Student: Which surface of the target does this 63-residue minibinder cover?

The target, a bacteriophage T5 Orf172 DNA-binding domain-containing protein: MYFVYIFANEDQRLIPRRTKVGYSRDPFYRLKSLQLHRLPHRGLQDIVIHSVYIIDDASEFSAKLLEKAAHKKFKPMRVNFGDKFDGHTEWFDVEPHVIEKFFLSVGAKQVPIDKLIAQEQKIRKSTKK

The starting binder: MTKEEIYEELTRRALELVDKGNIPGLKLFLKQLPKVMPGAESVSVEEFERRAEKYFSEIDKAQ

This is the structural model for those sequences.
């Protein structure tokens, strides 16, 4: 099962805004991986999960396609960091709810974060055992 | 047509709908996508290609 996620700065008063669109089997693991890279000089200090979505078949291709669609639609708002790094083209100076509205308009379903936490805990138990 | 070429054509068509601002078309495209995709079951390249061609024809008619 693949999710499409929106990550954003916790403090939305920061300009430009830093809103990321991606897809993952585990958005929490993806967020932890991002935080370990410590990107304070790029304004990515306090990134949180804003929202998470699935498409009907929850396939990797459908999730990747929705990600690409969002990246294309919001390309004019893409943040210019001035350097190249992993994922530097996936951040947008746009309020997260604008991207949320786009996802809902094309039929994606929002997944409650608490249900996602419960599912992650089950996955970790099965991997450990 | 290879599986990779089919995936690229599906991608190109979805992104074309984004370029045109056709949100209802993109919604329908994404809803119908599971009918084309192999899913968890194994399908031949010929069956995948046949599903893909049928799907592309339906999208073209729907405009």

Tutor: Its first two helices cover a hydrophobic patch around the target's Phe61, Leu65, Phe102 and Val106. The target's Lys68, Lys72 and Lys73 line one edge, and a loop carrying Asp56 and Asp57 lines another. All structures and binding effects here are computed, with nothing measured.

Student: The first round mutates the binder's leucine 10 to tyrosine, leucine 15 to alanine and lysine 31 to arginine. Leu10 rests on target Phe61, Leu15 meets Lys68 and Lys72, and Lys31 grazes Asp56. Could this cost the binder some predicted grip?

Tutor: Yes, the modelled grip loosens sharply. No reliable pose emerges, so there are no new contacts to interpret.

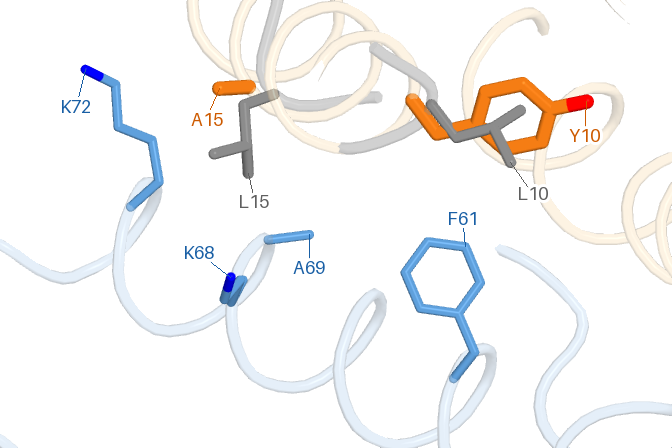
Leucine 10 to tyrosine and leucine 15 to alanine near target Phe61, Lys68 and Lys72, with old side chains gray, new ones orange and target residues blue. These views use one predicted model apiece and draw its polar contacts as dashes; the text goes by what most predictions agree on, which may be fewer bonds.

Student: Next come leucine 15 to glutamate, aspartate 19 to glutamine and isoleucine 23 to glutamine. Leu15 touches target Lys68 and Lys72, Asp19 forms a salt bridge with Lys72, and Ile23 contacts Phe102, Ser105 and Val106. Is this worth synthesizing for tighter binding?

Tutor: No, it is predicted to bind far worse. The salt bridge disappears, and Gln23 hydrogen-bonds to target Ser105 but leaves Val106. Polar groups probably replace the hydrophobic packing poorly.

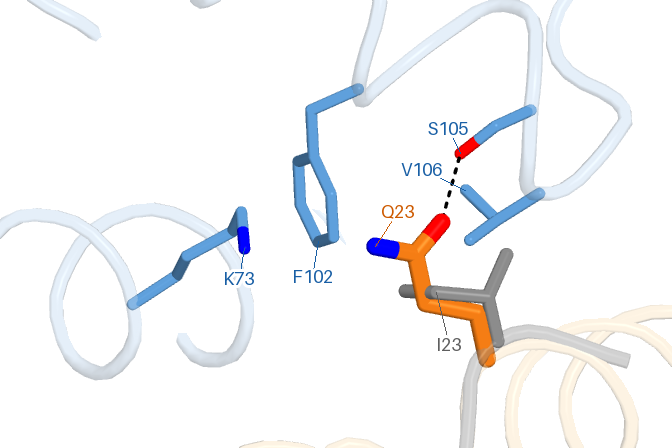
Isoleucine 23 to glutamine beside target Phe102, Ser105 and Val106.

Student: Summarise the consequence of aspartate 19 to glutamate with leucine 30 to tryptophan. Asp19 pairs with target Lys72, while Leu30 sits against Ile55, Leu65 and Val106.

Tutor: Greatly reduced predicted binding. Glu19 loses the salt bridge. Trp30 reaches more of the target, including Leu66, and hydrogen-bonds to Ser62's backbone, yet its large ring may strain the fit.

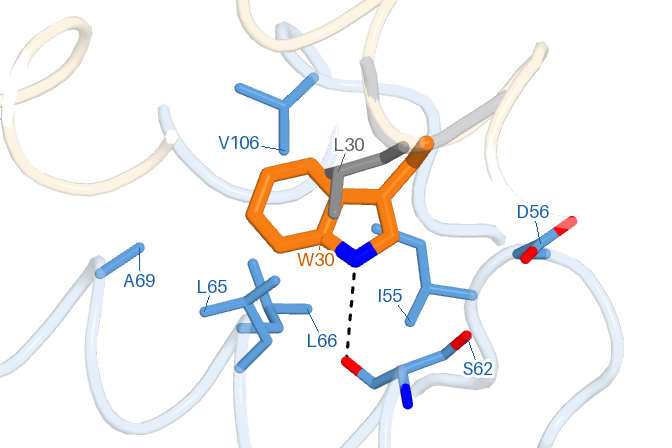
Leucine 30 to tryptophan among target Ile55, Ser62, Leu65, Leu66 and Val106.

Student: Could proline 34 to lysine with proline 38 to alanine loosen the modelled grip? Pro34 touches target Asp57; Pro38, in a loop, has no lasting contact.

Tutor: No, the predicted grip tightens, making this the best design so far. Lys34 lies against target Asp56 and Asp57, while Ala38 stays clear. A positive charge plausibly suits that acidic loop, and removing proline may steady the second helix.

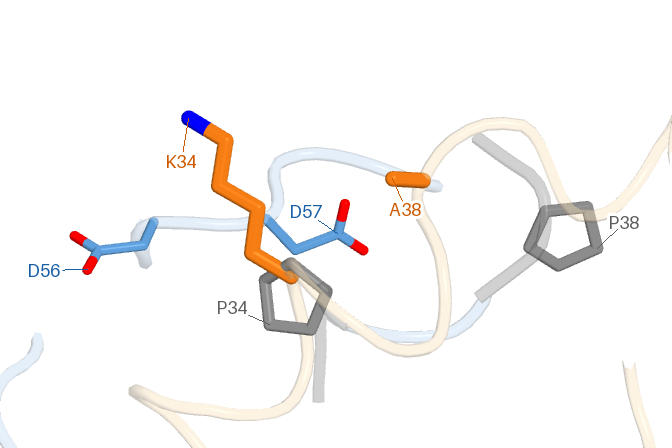
Proline 34 to lysine and proline 38 to alanine, with target Asp56 and Asp57.

Student: Building on that, is threonine 11 to lysine with leucine 15 to glutamine worth making? Thr11 touches target Leu65, and Leu15 lies along Lys68 and Lys72.

Tutor: No, expect much weaker binding. Lys11 meets target Phe61, which the binder's Tyr7 and Leu10 abandon, and Gln15 only brushes Leu65. The first helix seems to slip, perhaps for want of leucine against the lysines' hydrocarbon stems.

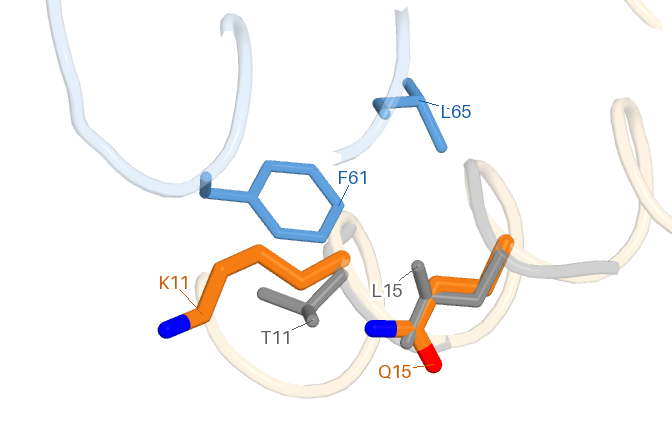
Threonine 11 to lysine and leucine 15 to glutamine near target Phe61 and Leu65, with the old binder overlaid on the new pose.

Student: Sum up leucine 30 to tyrosine, leucine 33 to arginine and lysine 34 to leucine. Leu30 currently touches target Val106, Leu33 meets Phe61 and Ser62, and Lys34 meets Asp56 and Asp57.

Tutor: Much weaker computed binding. Tyr30 hydrogen-bonds to the target's backbone, and Arg33 forms salt bridges with both aspartates, which Leu34 hardly reaches. But the binder shifts, pulling Tyr7 and Leu10 off target Phe61. The polar gains apparently cannot repay that lost packing.

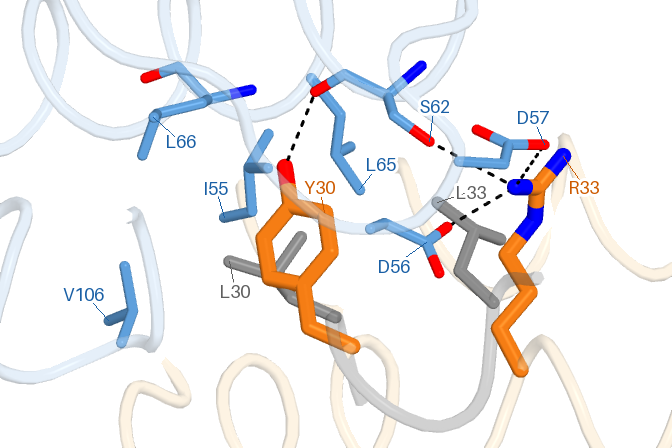
Leucine 30 to tyrosine and leucine 33 to arginine near target Asp56, Asp57, Ser62 and Leu65.

Student: Could leucine 26 to isoleucine with leucine 33 to lysine cost predicted grip? Leu26 contacts target Phe102 and Val106; Leu33 contacts Phe61 and Ser62.

Tutor: Yes, the modelled grip is far looser, and the pose is uncertain. A charge beside target Phe61 or isoleucine's different branching could be responsible.

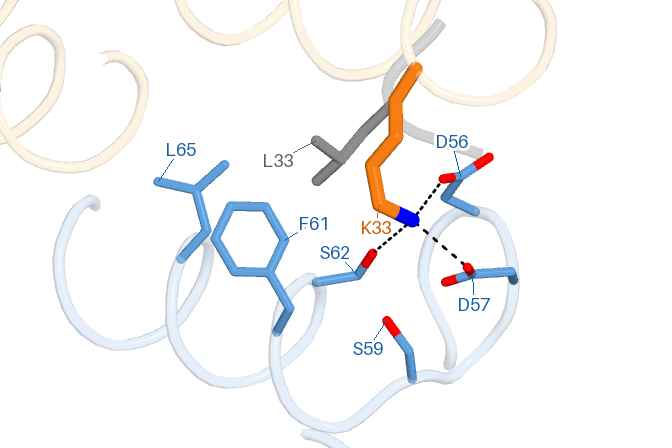
Leucine 33 to lysine near target Asp57, Phe61 and Ser62.

Student: Is alanine 14 to glycine, leucine 30 to phenylalanine and alanine 40 to valine worth synthesizing? Ala14 touches target Leu65, Leu30 touches Val106, and the loop residue Ala40 makes no stable contact.

Tutor: Yes, likely worth it: predicted binding improves, and this becomes the best design so far. Gly14 and Val40 stay off the target, while Phe30 nestles among its Ile55, Leu65, Leu66 and Val106. The nonpolar ring may fill that hollow well, though its contribution isn't isolated.

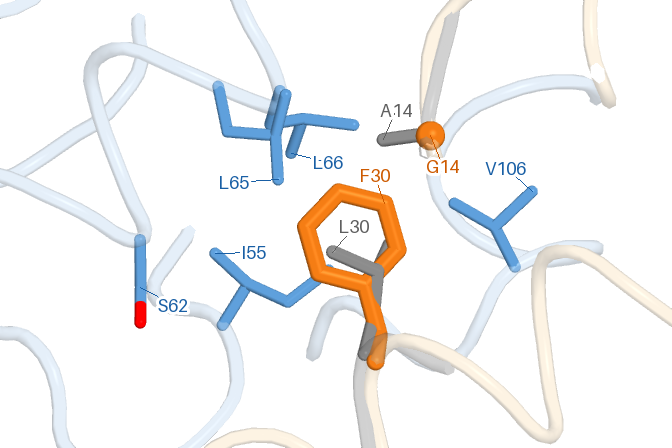
Leucine 30 to phenylalanine and alanine 14 to glycine, with target Ile55, Leu65, Leu66 and Val106.

Student: What is the consequence of leucine 15 to asparagine, valine 18 to tryptophan and isoleucine 23 to leucine? Leu15 and Val18 cover the target's lysine edge and Ala69; Ile23 meets Phe102 and Ser105.

Tutor: Sharply reduced predicted binding, with no dependable pose. Tryptophan may be too large against target Ala69, and asparagine removes hydrophobic surface, but both explanations are guesses.

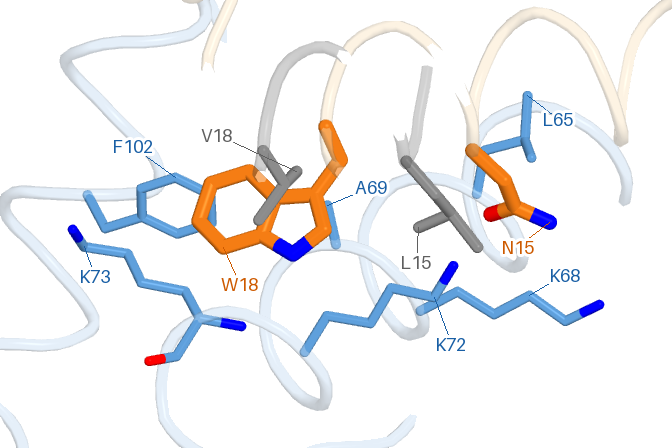
Valine 18 to tryptophan and leucine 15 to asparagine near target Lys68, Ala69, Lys72 and Lys73.

Student: Could glycine 14 to alanine, phenylalanine 48 to methionine and tyrosine 55 to leucine loosen the modelled grip? None of these binder residues steadily touches the target.

Tutor: No, the predicted grip tightens, so this is now the best design so far. Ala14 regains target Leu65 and should stabilize the helix better than glycine. The binder's Met48 and Leu55, in its third helix, make no lasting contact, so any effect is probably indirect.

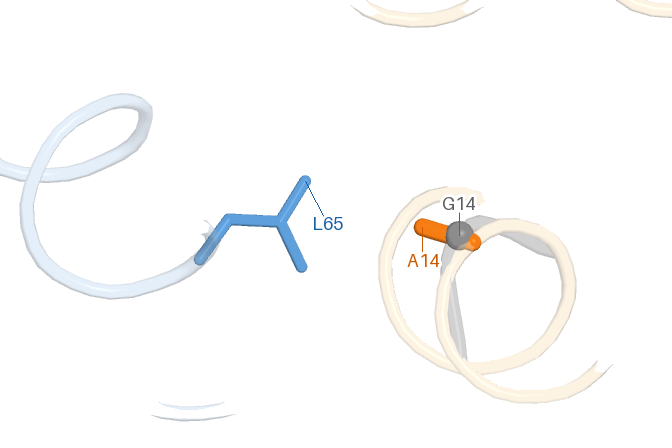
Glycine 14 to alanine beside target Leu65.

Student: Should I synthesize aspartate 19 to glutamate, lysine 27 to alanine and leucine 33 to isoleucine? Asp19 pairs with target Lys72, Lys27 touches Val106, and Leu33 meets Phe61 and Ser62.

Tutor: Probably not; predicted binding looks unchanged, so we leave these behind. Ala27 still touches target Val106, and Ile33 makes only glancing contact. Glu19 loses its salt bridge, while Lys34 gains one with target Asp56, perhaps compensating. This makes Trp30 the likelier problem in the earlier Glu19 variant.

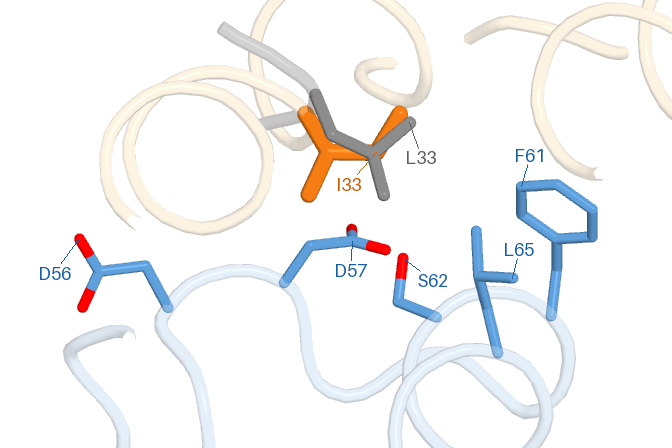
Leucine 33 to isoleucine near target Asp57, Phe61 and Ser62.

Student: Summarise leucine 10 to alanine with methionine 37 to leucine. Both old residues lean on target Phe61.

Tutor: Essentially unaltered predicted binding, and neither is kept. Ala10 still reaches target Phe61, while Leu37 skims it. Smaller nonpolar side chains seem tolerable here.

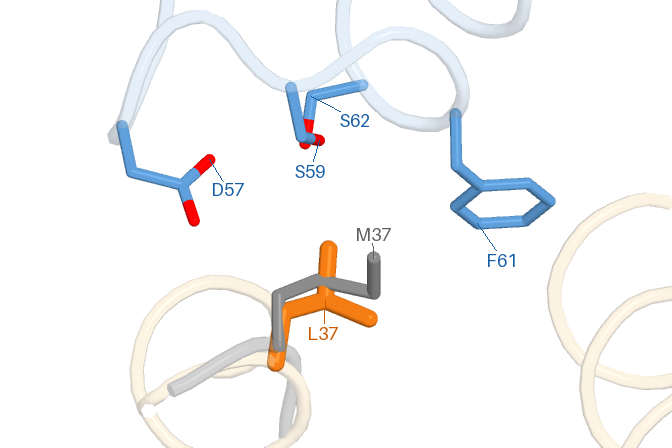
Methionine 37 to leucine near target Ser59, Phe61 and Ser62.

Student: Could tyrosine 7 to leucine, leucine 10 to tyrosine and leucine 15 to phenylalanine cost predicted grip? Tyr7 and Leu10 contact target Phe61; Leu15 contacts Lys68 and Lys72.

Tutor: Yes, the modelled grip weakens greatly. Leu7 and Phe15 keep those partners, but Tyr10 scarcely reaches target Phe61. Ala14 also leaves target Leu65, and Asp19 no longer nestles against Lys72. The new rings may prop the helix away.

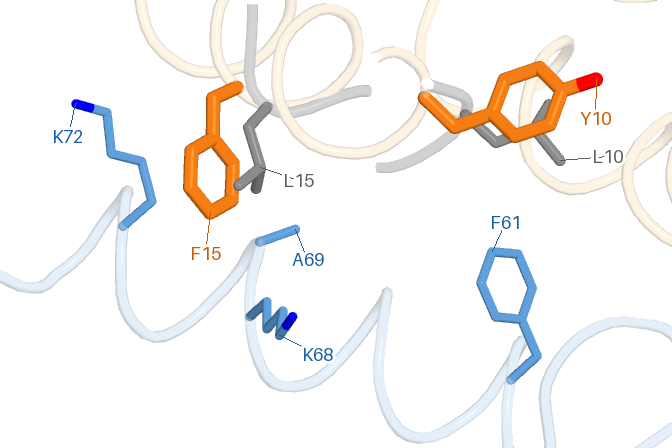
Leucine 15 to phenylalanine and leucine 10 to tyrosine near target Phe61, Lys68 and Lys72.

Student: Is threonine 11 to glutamate, phenylalanine 30 to leucine and alanine 38 to lysine worth making? Thr11 touches target Leu65, Phe30 fills the hollow beside it, and Ala38 has no stable contact.

Tutor: Probably not; computed binding is about level, so the best design so far stands. Leu30 retains only target Val106, and Lys38 stays clear. Glu11 keeps target Leu65 and adds a salt bridge to Lys68, possibly offsetting the lost packing.

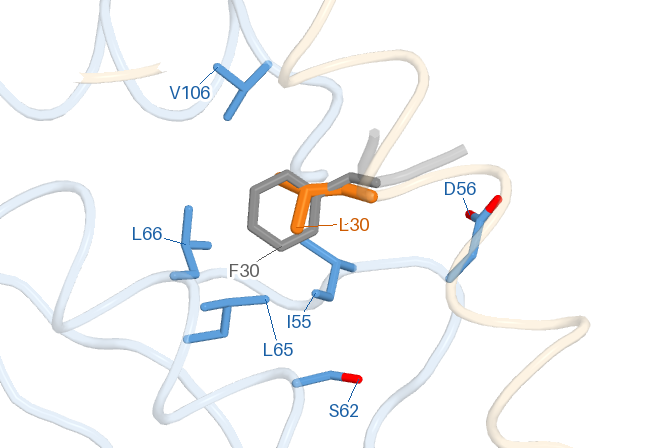
Phenylalanine 30 to leucine among target Ile55, Leu65, Leu66 and Val106.

Student: Sum up tyrosine 7 to tryptophan with leucine 26 to tryptophan. Tyr7 rests on target Phe61, and Leu26 on Phe102 and Val106.

Tutor: Greatly reduced predicted binding, without a trustworthy pose. Crowding is plausible, but since the Ile26 variant also fares badly, leucine's particular shape may matter.

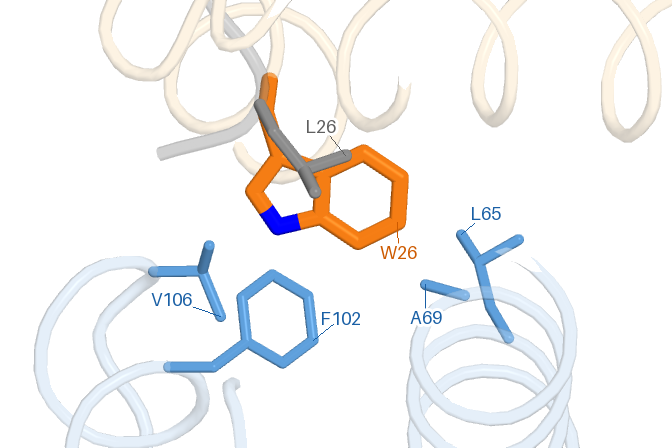
Leucine 26 to tryptophan near target Leu65, Phe102 and Val106.

Student: Could lysine 27 to proline, phenylalanine 29 to methionine and methionine 37 to glutamine loosen the modelled grip? They touch target Val106, Leu65 and Phe61, respectively.

Tutor: Yes, the predicted loss is large. Gln37 hydrogen-bonds to target Ser59 and Ser62, but Met29 loses Leu65, and the binder's Ile23 leaves Phe102 and Ser105. Pro27 still touches target Val106 but may distort the second helix.

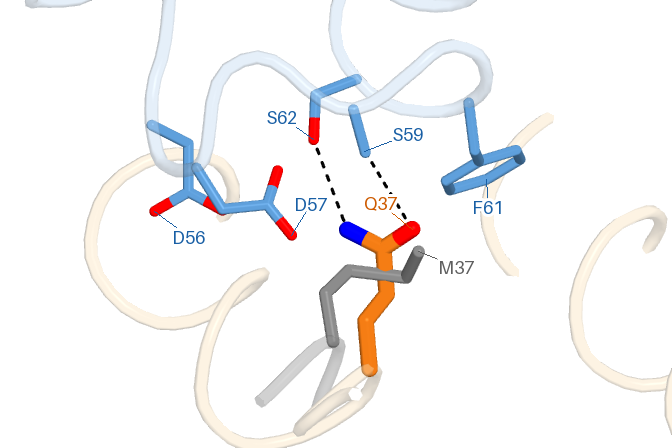
Methionine 37 to glutamine near target Ser59, Phe61 and Ser62.

Student: Is lysine 27 to glutamate, leucine 33 to glutamate and methionine 37 to serine worth synthesizing? Lys27 touches target Val106, Leu33 and Met37 share Phe61, and Leu33 also meets Ser62.

Tutor: No, it is predicted to bind much worse. Glu27 keeps target Val106, but Ser37 loses contact. Glu33 hydrogen-bonds to target Ser62 yet sits close to Asp56 and Asp57, which probably repel it.

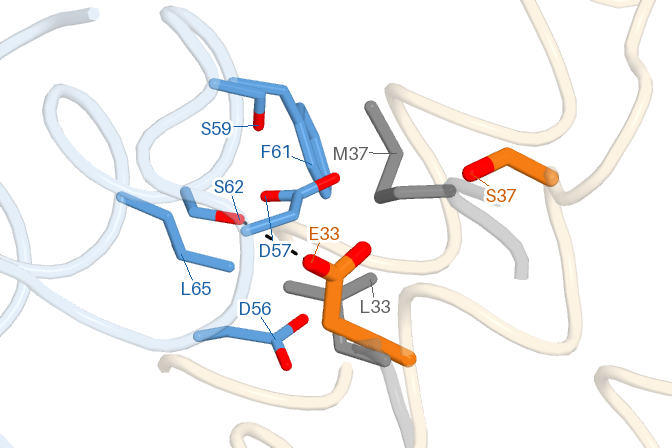
Leucine 33 to glutamate and methionine 37 to serine near target Asp56, Asp57, Phe61 and Ser62.

Student: Which design is best overall?

Tutor: The one from round ten, predicted to bind far better than the start, with a confidently modelled interface. It carries Phe30, Lys34, Ala38, Val40, Met48 and Leu55.

Its sequence: MTKEEIYEELTRRALELVDKGNIPGLKLFFKQLKKVMAGVESVSVEEMERRAEKLFSEIDKAQ

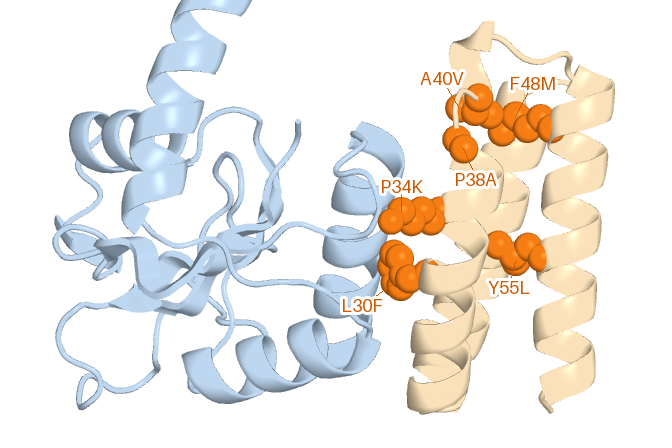
The final complex, with the target pale blue, the binder pale orange and side chains that differ from the start as orange spheres.

Student: So what does this target want from a binder?

Tutor: The predictions favor well-fitted hydrophobic packing, though grouped mutations leave individual roles uncertain. Binder positions 7, 10, 33 and 37 surround target Phe61, with modest nonpolar side chains suiting the last three. Ala14 and Phe29 meet target Leu65, Ile23 and Leu26 cover Phe102, and Phe30 fills the hollow between Ile55 and Val106, where leucine is also workable.

At the edges, the predictions favor Leu15 and Val18 along the target's lysines, and Lys34 by its acidic loop. Asp19's salt bridge appears dispensable.

They disfavor replacing Leu15 or Leu26, tyrosine at 10, tryptophan at 18 or 30, either charge at 33, and proline within the second helix. Extra hydrogen bonds or salt bridges seem a poor trade when they disturb the hydrophobic fit.